Engineer: The target is the cobalamin biosynthesis protein CbiX from unclassified Betaproteobacteria.

Target sequence: MNDQAIILFAHGARDPDWAAPFGIIQQQLQAARPQVQVMLAFQDFMTPTLEAAVAQSAAQGAKRIVLVPLFMAQGGHLKQDLPLLVGKIRQQHPQLELQVMPAIGDAPEILRAITDWVLRGASYT

Starting minibinder: MSERERLEARARRLRREINELAIRVLRAKFGGDDDEANDAWQRLLHAIVKLRRVRERLAALDQ

Folding the sequences together gives this model.
């Protein structure tokens, strides 16, 4: 393992199967980057929490963490919660480099993929 | 109605729901309603998981 980790951060749900698509992404990333620790973390209902995942990664030698928010948007109730949580984590781990990627819903290529998928599905109705 | 027919009907309903939720996600995202976009996203993911489970059960019947 090198000193890098990737943490996929999702909302979570009562039904643990909710996260199965993200589990596939985690497995593919881990296979592509065998020396990087790739983890899932959750805001609600499921473990680990983001704070726990960061602490675990740091304990295993991570010095650089890329946080990937698996949300459609960062606004609304999430707009304040994530920056505050990231700030708290940075204070708890001042020697970590924590890079926060844009939410997947802000990536133009992701929005295009959803649009294309809808257009293909609409041809069945 | 056979188990296969019930599962196939459920798969069709879930596909329609998924399409509707995906449109709802895009509408909310482009309309700037971030809470609705995230809510529709969560519902969409749940429906996708349900459809995957139905498809797994259908595949098991084909053995």
């Amino acid at each position: 393992m090198n000193d890098q980790a990737i943490i996929l951060f999702a909302h979570g749900a009562r039904d643990p199967d909710w996260a199965a698509p993200f589990g596939i992404i985690q497995q593919q990333l881990q296979a592509a980057r065998p020396q990087v620790q790739v983890m899932l973390a959750f805001q609600d209902f499921m473990t680990p929490t983001l704070e726990a995942a960061v602490a675990q990664s740091a304990a295993q030698g991570a010095k650089r963490i890329v946080l990937v928010p698996l949300f459609m948007a960062q606004g609304g109730h999430l707009k304040q919660d994530l920056p505050l949580l990231v700030g708290k984590i940075r204070q708890q781990h001042p020697q970590l480099e924590l890079q926060v990627m844009p939410a997947i819903g802000d990536a133009p290529e992701i929005l295009r993929a959803i649009t294309d998928w809808v257009l293909r599905g609409a041809s069945y109705t | 109605m056979s188990e296969r027919e019930r599962l196939e009907a459920r798969a069709r309903r879930l596909r329609r729901e998924i399409n509707e939720l995906a449109i709802r996600v895009l509408r909310a995202k482009f309309g700037g309603d971030d809470d609705e976009a995230n809510d529709a996203w969560q519902r969409l993911l749940h429906a996708i998981v349900k459809l995957r489970r139905v498809r797994e059960r259908l595949a098991a019947l084909d053995q």

Analyst: Every structure and outcome we discuss is a computed prediction rather than a measurement.

Engineer: The first mutant combines I23E and N38Y. Binder I23, on helix 1, rests against target V118, while N38, on helix 2, hydrogen-bonds to the backbone of target M72 and A73. Is this predicted to be the better binder?

Analyst: No, predicted worse, so we keep the start. No reliable pose emerges. Either a charge beside valine or the loss of asparagine's backbone bonds could be responsible.

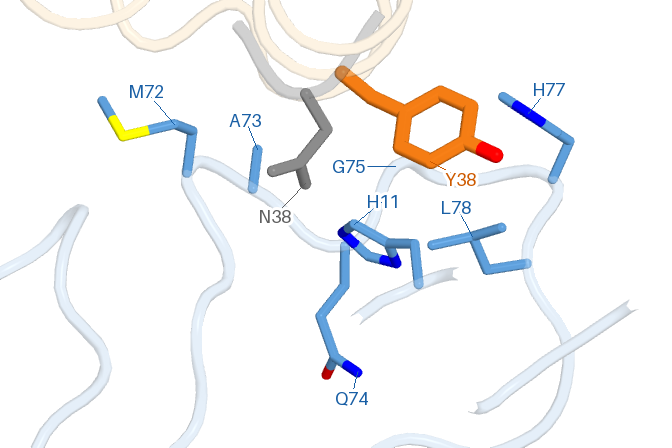
N38Y near target M72, A73 and G75, with the old side chain gray, the new one orange and target residues blue. Here and below, any dashes link polar atoms that lie close in one sampled model; the text goes by what most predictions agree on, which may be fewer bonds.

Engineer: On binder helix 1, N19 grazes target W117 and V25 lies against target M72. Say whether N19E with V25Y raises predicted binding.

Analyst: It doesn't; it lowers it sharply, and the binder's placement becomes uncertain. Tyrosine may be too bulky beside M72, though the new charge could also matter.

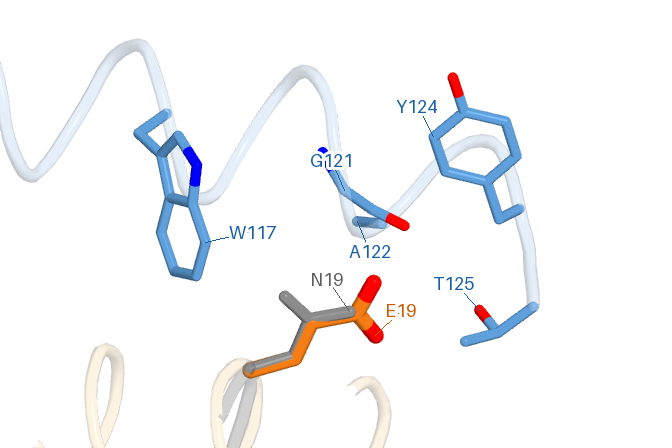
N19E, laid onto the earlier design's pose, near target W117, G121 and Y124.

Engineer: Binder H46, on helix 2, hydrogen-bonds to target D15. Compare H46Y with the running best: which is predicted to bind more tightly?

Analyst: Neither; they look equivalent, so histidine stays. Tyrosine leans on target D15 and W18, while binder Q42 leaves target H11. The added packing may just offset the losses.

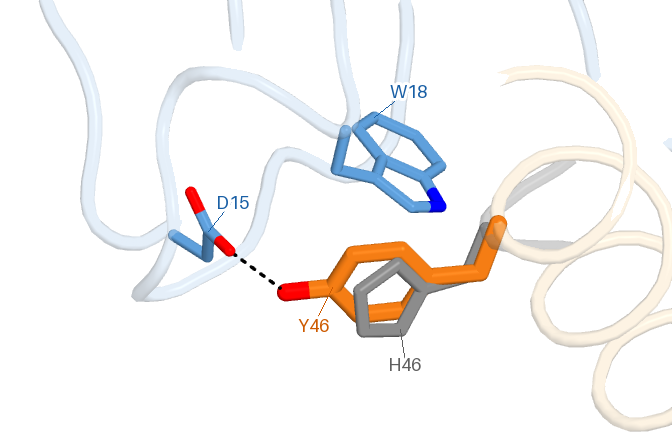
H46Y beside target D15 and W18.

Engineer: Binder L26, on helix 1, sits against target I114 and T115. Suppose someone swaps in L26I. Would that be a predicted upgrade?

Analyst: No, a downgrade. Isoleucine reaches only I114, and the binder loses hydrogen bonds to target D15 and W18. Branching closer to the backbone probably fits this target helix less well.

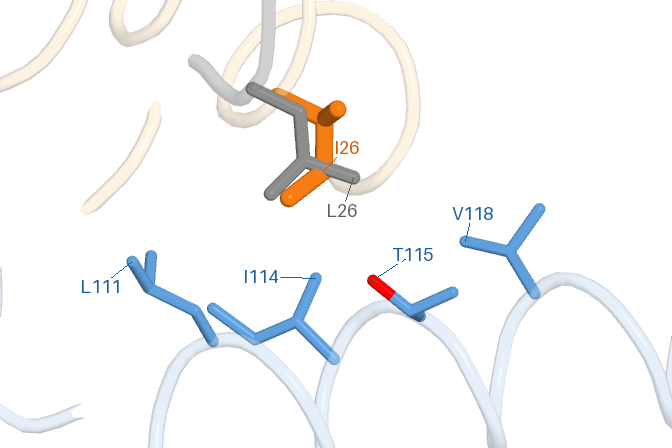
L26I among target L111, I114, T115 and V118.

Engineer: I23V shortens the binder side chain touching target V118. Is it correct to expect it to outperform the running best?

Analyst: Incorrect; predicted performance is on par, and I23 stays. Valine still reaches V118, with small gains and losses elsewhere, so the extra carbon seems dispensable.

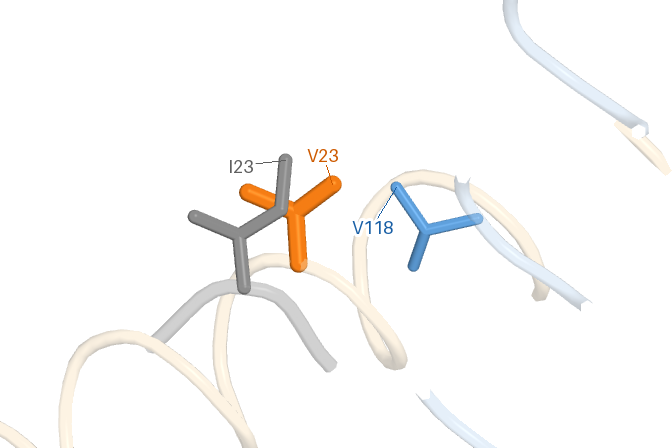
I23V beside target V118.

Engineer: Binder K29, on helix 1, bonds to the backbone of target M72 and G105 and forms a salt bridge with D106. Binder W41, on helix 2, touches target F22, M72 and I104 and bonds to L70's backbone. Is the K29I, W41I mutant predicted to bind better?

Analyst: No, predicted far worse, with no dependable pose. Isoleucine's side chain cannot make those polar bonds, a plausible cause, although the two replacements can't be judged separately.

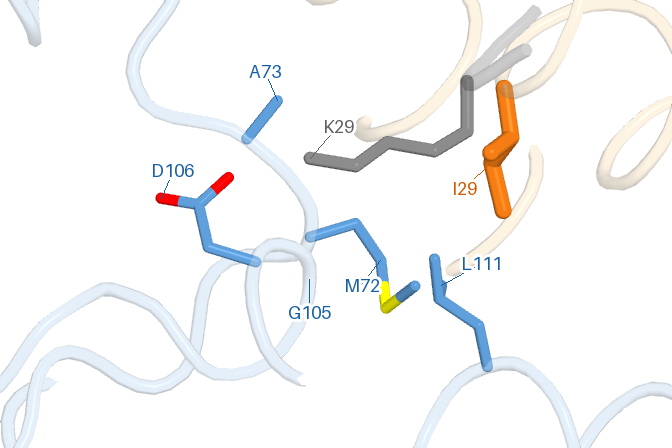
K29I near target M72, G105 and D106.

Engineer: Binder A22, on helix 1, touches target W117. Say whether A22W raises computed binding.

Analyst: It does, and it becomes the running best. Tryptophan spans target M72, L111, I114, T115 and V118 and hydrogen-bonds to T115. Binder I23 and L26 give up their contacts there, suggesting that one broad ring covers this mostly nonpolar patch better.

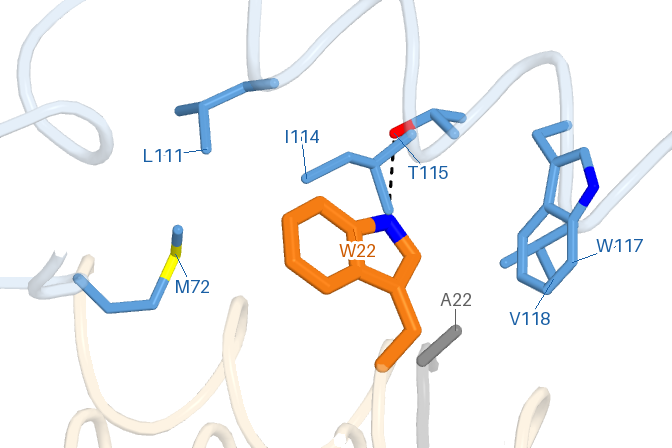
A22W among target M72, L111, I114, T115, W117 and V118.

Engineer: Now take K29G with W41E. Binder K29 holds target M72, G105 and D106, and binder W41 meets target F22, L70, M72 and I114. Which is modelled to bind more tightly, this or the running best?

Analyst: The running best, by far. The mutant has no trustworthy placement. Glycine removes lysine's bonding group, and glutamate likely suits the nonpolar surroundings poorly.

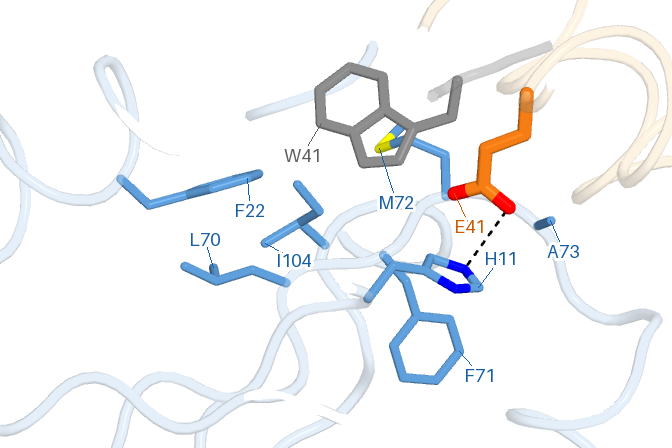
W41E near target F22, L70 and M72.

Engineer: On binder helix 2, A37 brushes target M72, and N38 touches target F71 while making its two backbone bonds. Would A37G with N38K be a predicted upgrade?

Analyst: No, a large downgrade, and the pose is unresolved. Glycine may loosen the helix, and lysine cannot both donate and accept hydrogen bonds as an amide does.

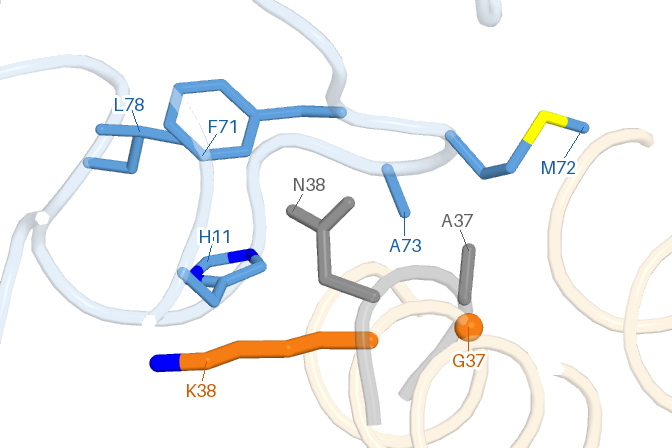
N38K and A37G near target F71, M72 and A73.

Engineer: Binder N19 now touches target V118. Binder D35, on helix 2, meets target G76 and H77, bonding to the latter's backbone. Is it correct that N19A with D35E outperforms the running best in prediction?

Analyst: Correct, and both carry forward. Alanine scarcely reaches V118, and glutamate keeps only G76. These thinner contacts don't explain the gain.

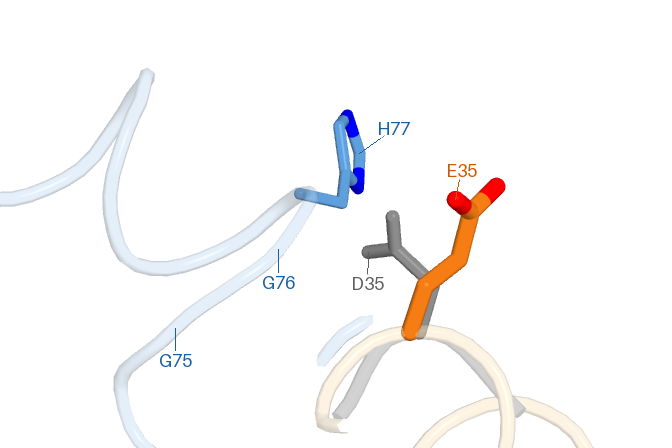
D35E beside target G75, G76 and H77.

Engineer: Binder W22 covers the patch around target I114. Binder D34, on helix 2, touches target A73 and G75, bonding to G75's backbone. Is W22A with D34P predicted to be the better binder?

Analyst: No, predicted far worse, without a convincing pose. Removing the ring probably costs packing, and proline may disturb the fit against the target loop.

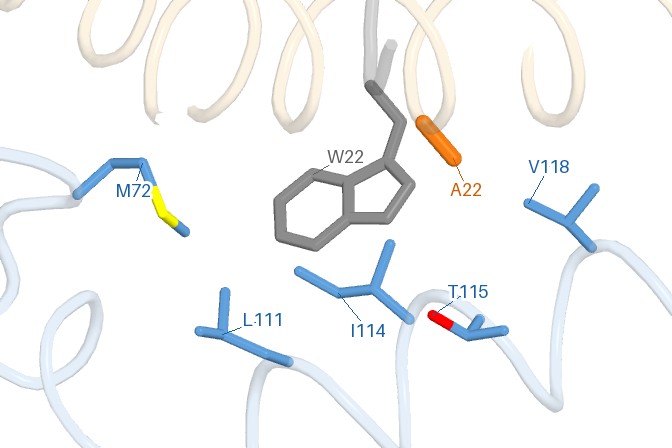
W22A near target M72, I114, T115 and V118.

Engineer: Binder K29 still has its backbone bonds and salt bridge, and binder E35 touches target G76. Say whether K29I with E35L raises modelled binding.

Analyst: It doesn't; it falls steeply, and no pose is secure. Losing lysine's polar bonds is a likely cause, but E35L may contribute.

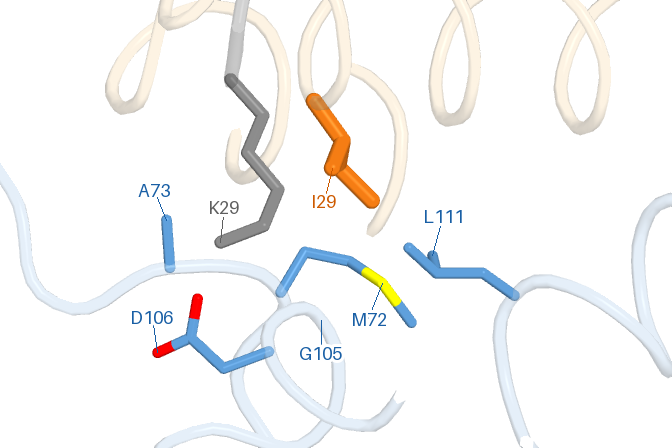
K29I beside target M72, G105, D106 and L111.

Engineer: On binder helix 1, R27 makes no lasting target contact and F30 rests on target L111. Compare R27E plus F30K with the running best: which is expected to bind more tightly?

Analyst: The mutant, which becomes the running best. Neither new side chain consistently touches the target, so the contacts leave the improvement unexplained.

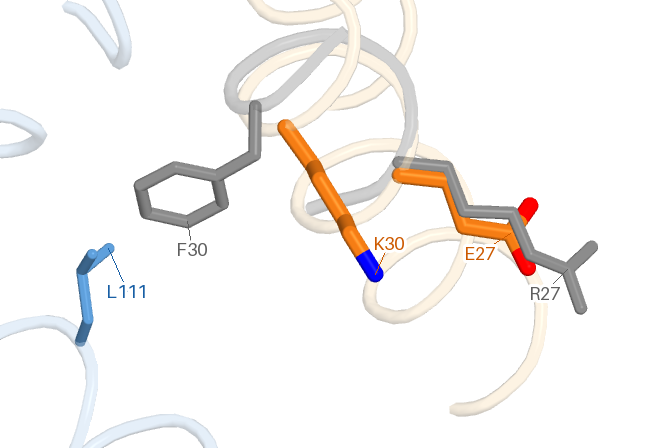
F30K and R27E with target L111.

Engineer: Binder N38 still touches target F71 and bonds to the backbone of M72 and A73. Suppose someone swaps in N38M. Is that a predicted upgrade?

Analyst: No, a downgrade. Methionine lies against target H11, M72 and A73 without those bonds. The binder also loses its salt bridge to target D106 and its bond to G75. The loop's backbone apparently prefers a polar partner here.

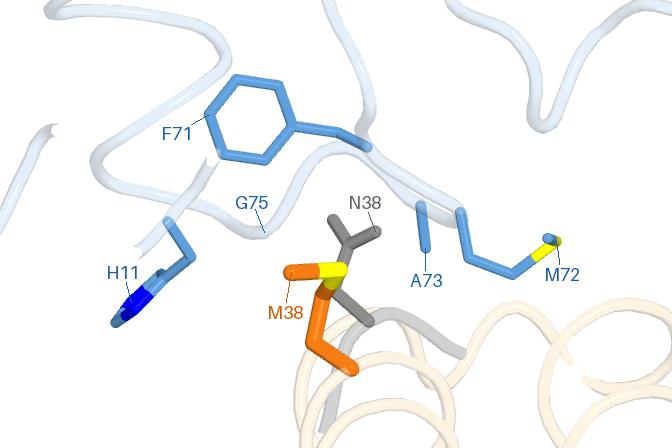
N38M among target H11, F71, M72 and A73.

Engineer: Binder H46 now rests on target W18. Is it correct to expect H46Y to outperform this running best?

Analyst: Incorrect; they are predicted on par, so H46 stays. Tyrosine keeps W18 and adds target A13, a contact that seems to be worth little.

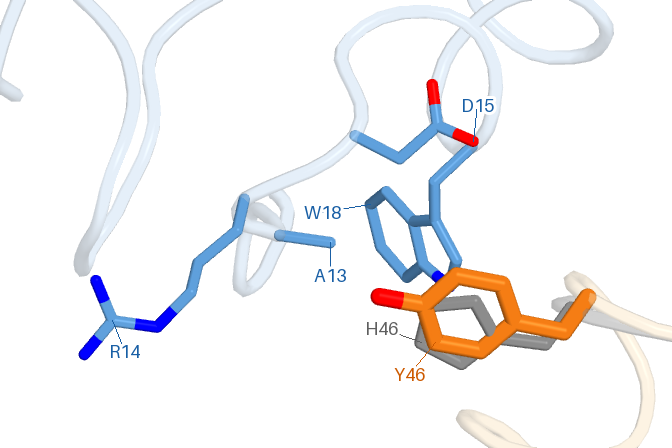
H46Y near target A13, D15 and W18.

Engineer: Binder W22 contacts target M72, L111, I114, T115 and V118. Is W22A alone predicted to bind better?

Analyst: No, predicted far worse. Alanine touches only target W117. Binder I23 and L26 regain their old contacts, but apparently cannot replace the ring and its hydrogen bond to target T115.

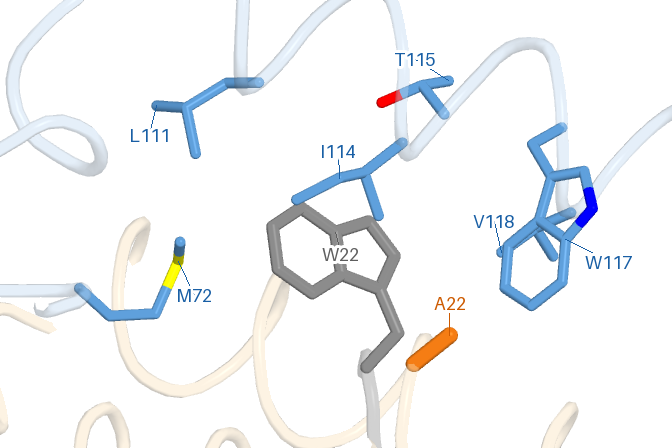
W22A among target I114, T115, W117 and V118.

Engineer: Binder N38 bonds to target M72 and A73, and R53, further along binder helix 2, forms salt bridges with target D15 and D17. Say whether N38Y with R53N raises predicted binding.

Analyst: It doesn't; it lowers it. Tyrosine shifts to target H11, G75 and G76, binder N53 has no stable partner, and the bridge to target D106 disappears. Lost polar pairing at either position could explain it.

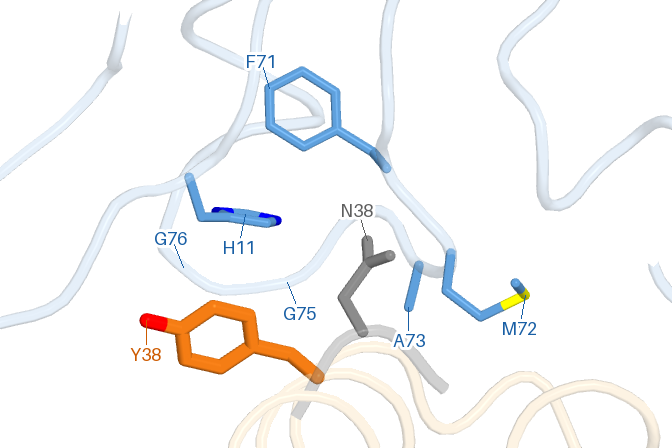
N38Y near target H11, M72, G75 and G76.

Engineer: Binder W22 spans its patch from target M72 to V118, and binder H46 touches target W18. Which is computed to bind more tightly, W22Y with H46F or the running best?

Analyst: The running best, by a wide margin. Tyrosine bonds to target T115 and L111's backbone and touches I114 and V118, but misses M72. Phenylalanine meets target A13 and W18, and binder W41 loses its bond to target L70. The smaller ring at 22 is the likelier cause, given that H46Y is tolerated, but neither replacement is isolated.

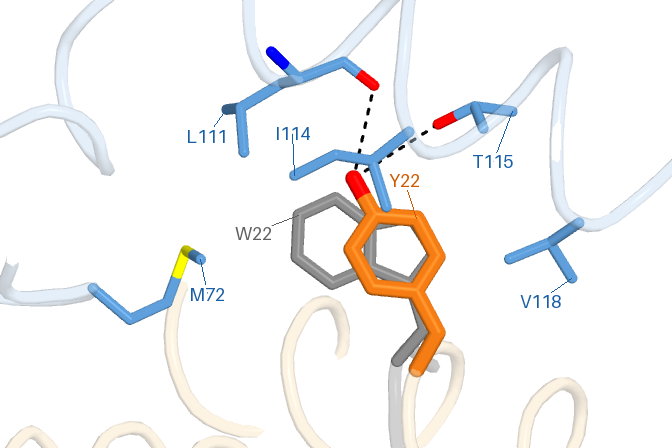
W22Y among target M72, L111, I114, T115 and V118.

Engineer: Which design is best overall?

Analyst: The one carrying N19A, A22W, R27E, F30K and D35E. It is predicted to bind far better than the start, with a confidently modelled interface.

Final sequence: MSERERLEARARRLRREIAELWIRVLEAKKGGDDEEANDAWQRLLHAIVKLRRVRERLAALDQ

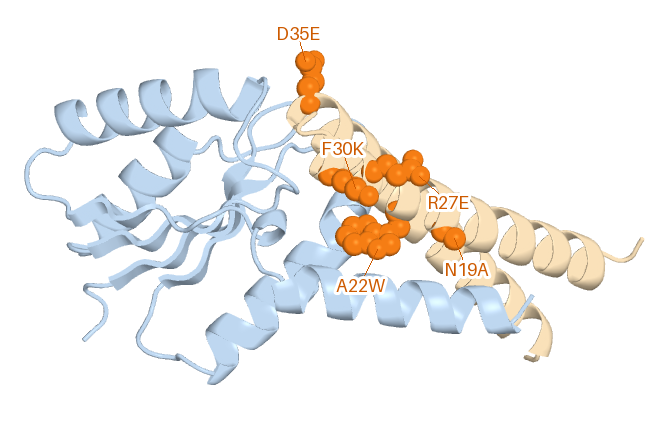
The final complex, with the target pale blue, the binder pale orange and side chains that differ from the start as orange spheres.

Engineer: What does this target want from a binder?

Analyst: Most clearly, the predictions favor tryptophan at binder position 22, covering target M72 and the helix around I114, and asparagine at 38, pairing with the backbone of target M72 and A73.

They also favor keeping binder K29 for target D106 and nearby backbone, the large ring of binder W41 against target F22 and M72, binder D34 bonding to target G75, and a positive binder R53 facing target D15 and D17. That evidence comes only from paired replacements.

Binder position 46 tolerates tyrosine. In the starting design, 23 tolerates valine, while 26 prefers leucine to isoleucine. The predictions discourage shrinking W22, putting longer or bulkier side chains at 38, and trading backbone hydrogen bonds there for packing alone.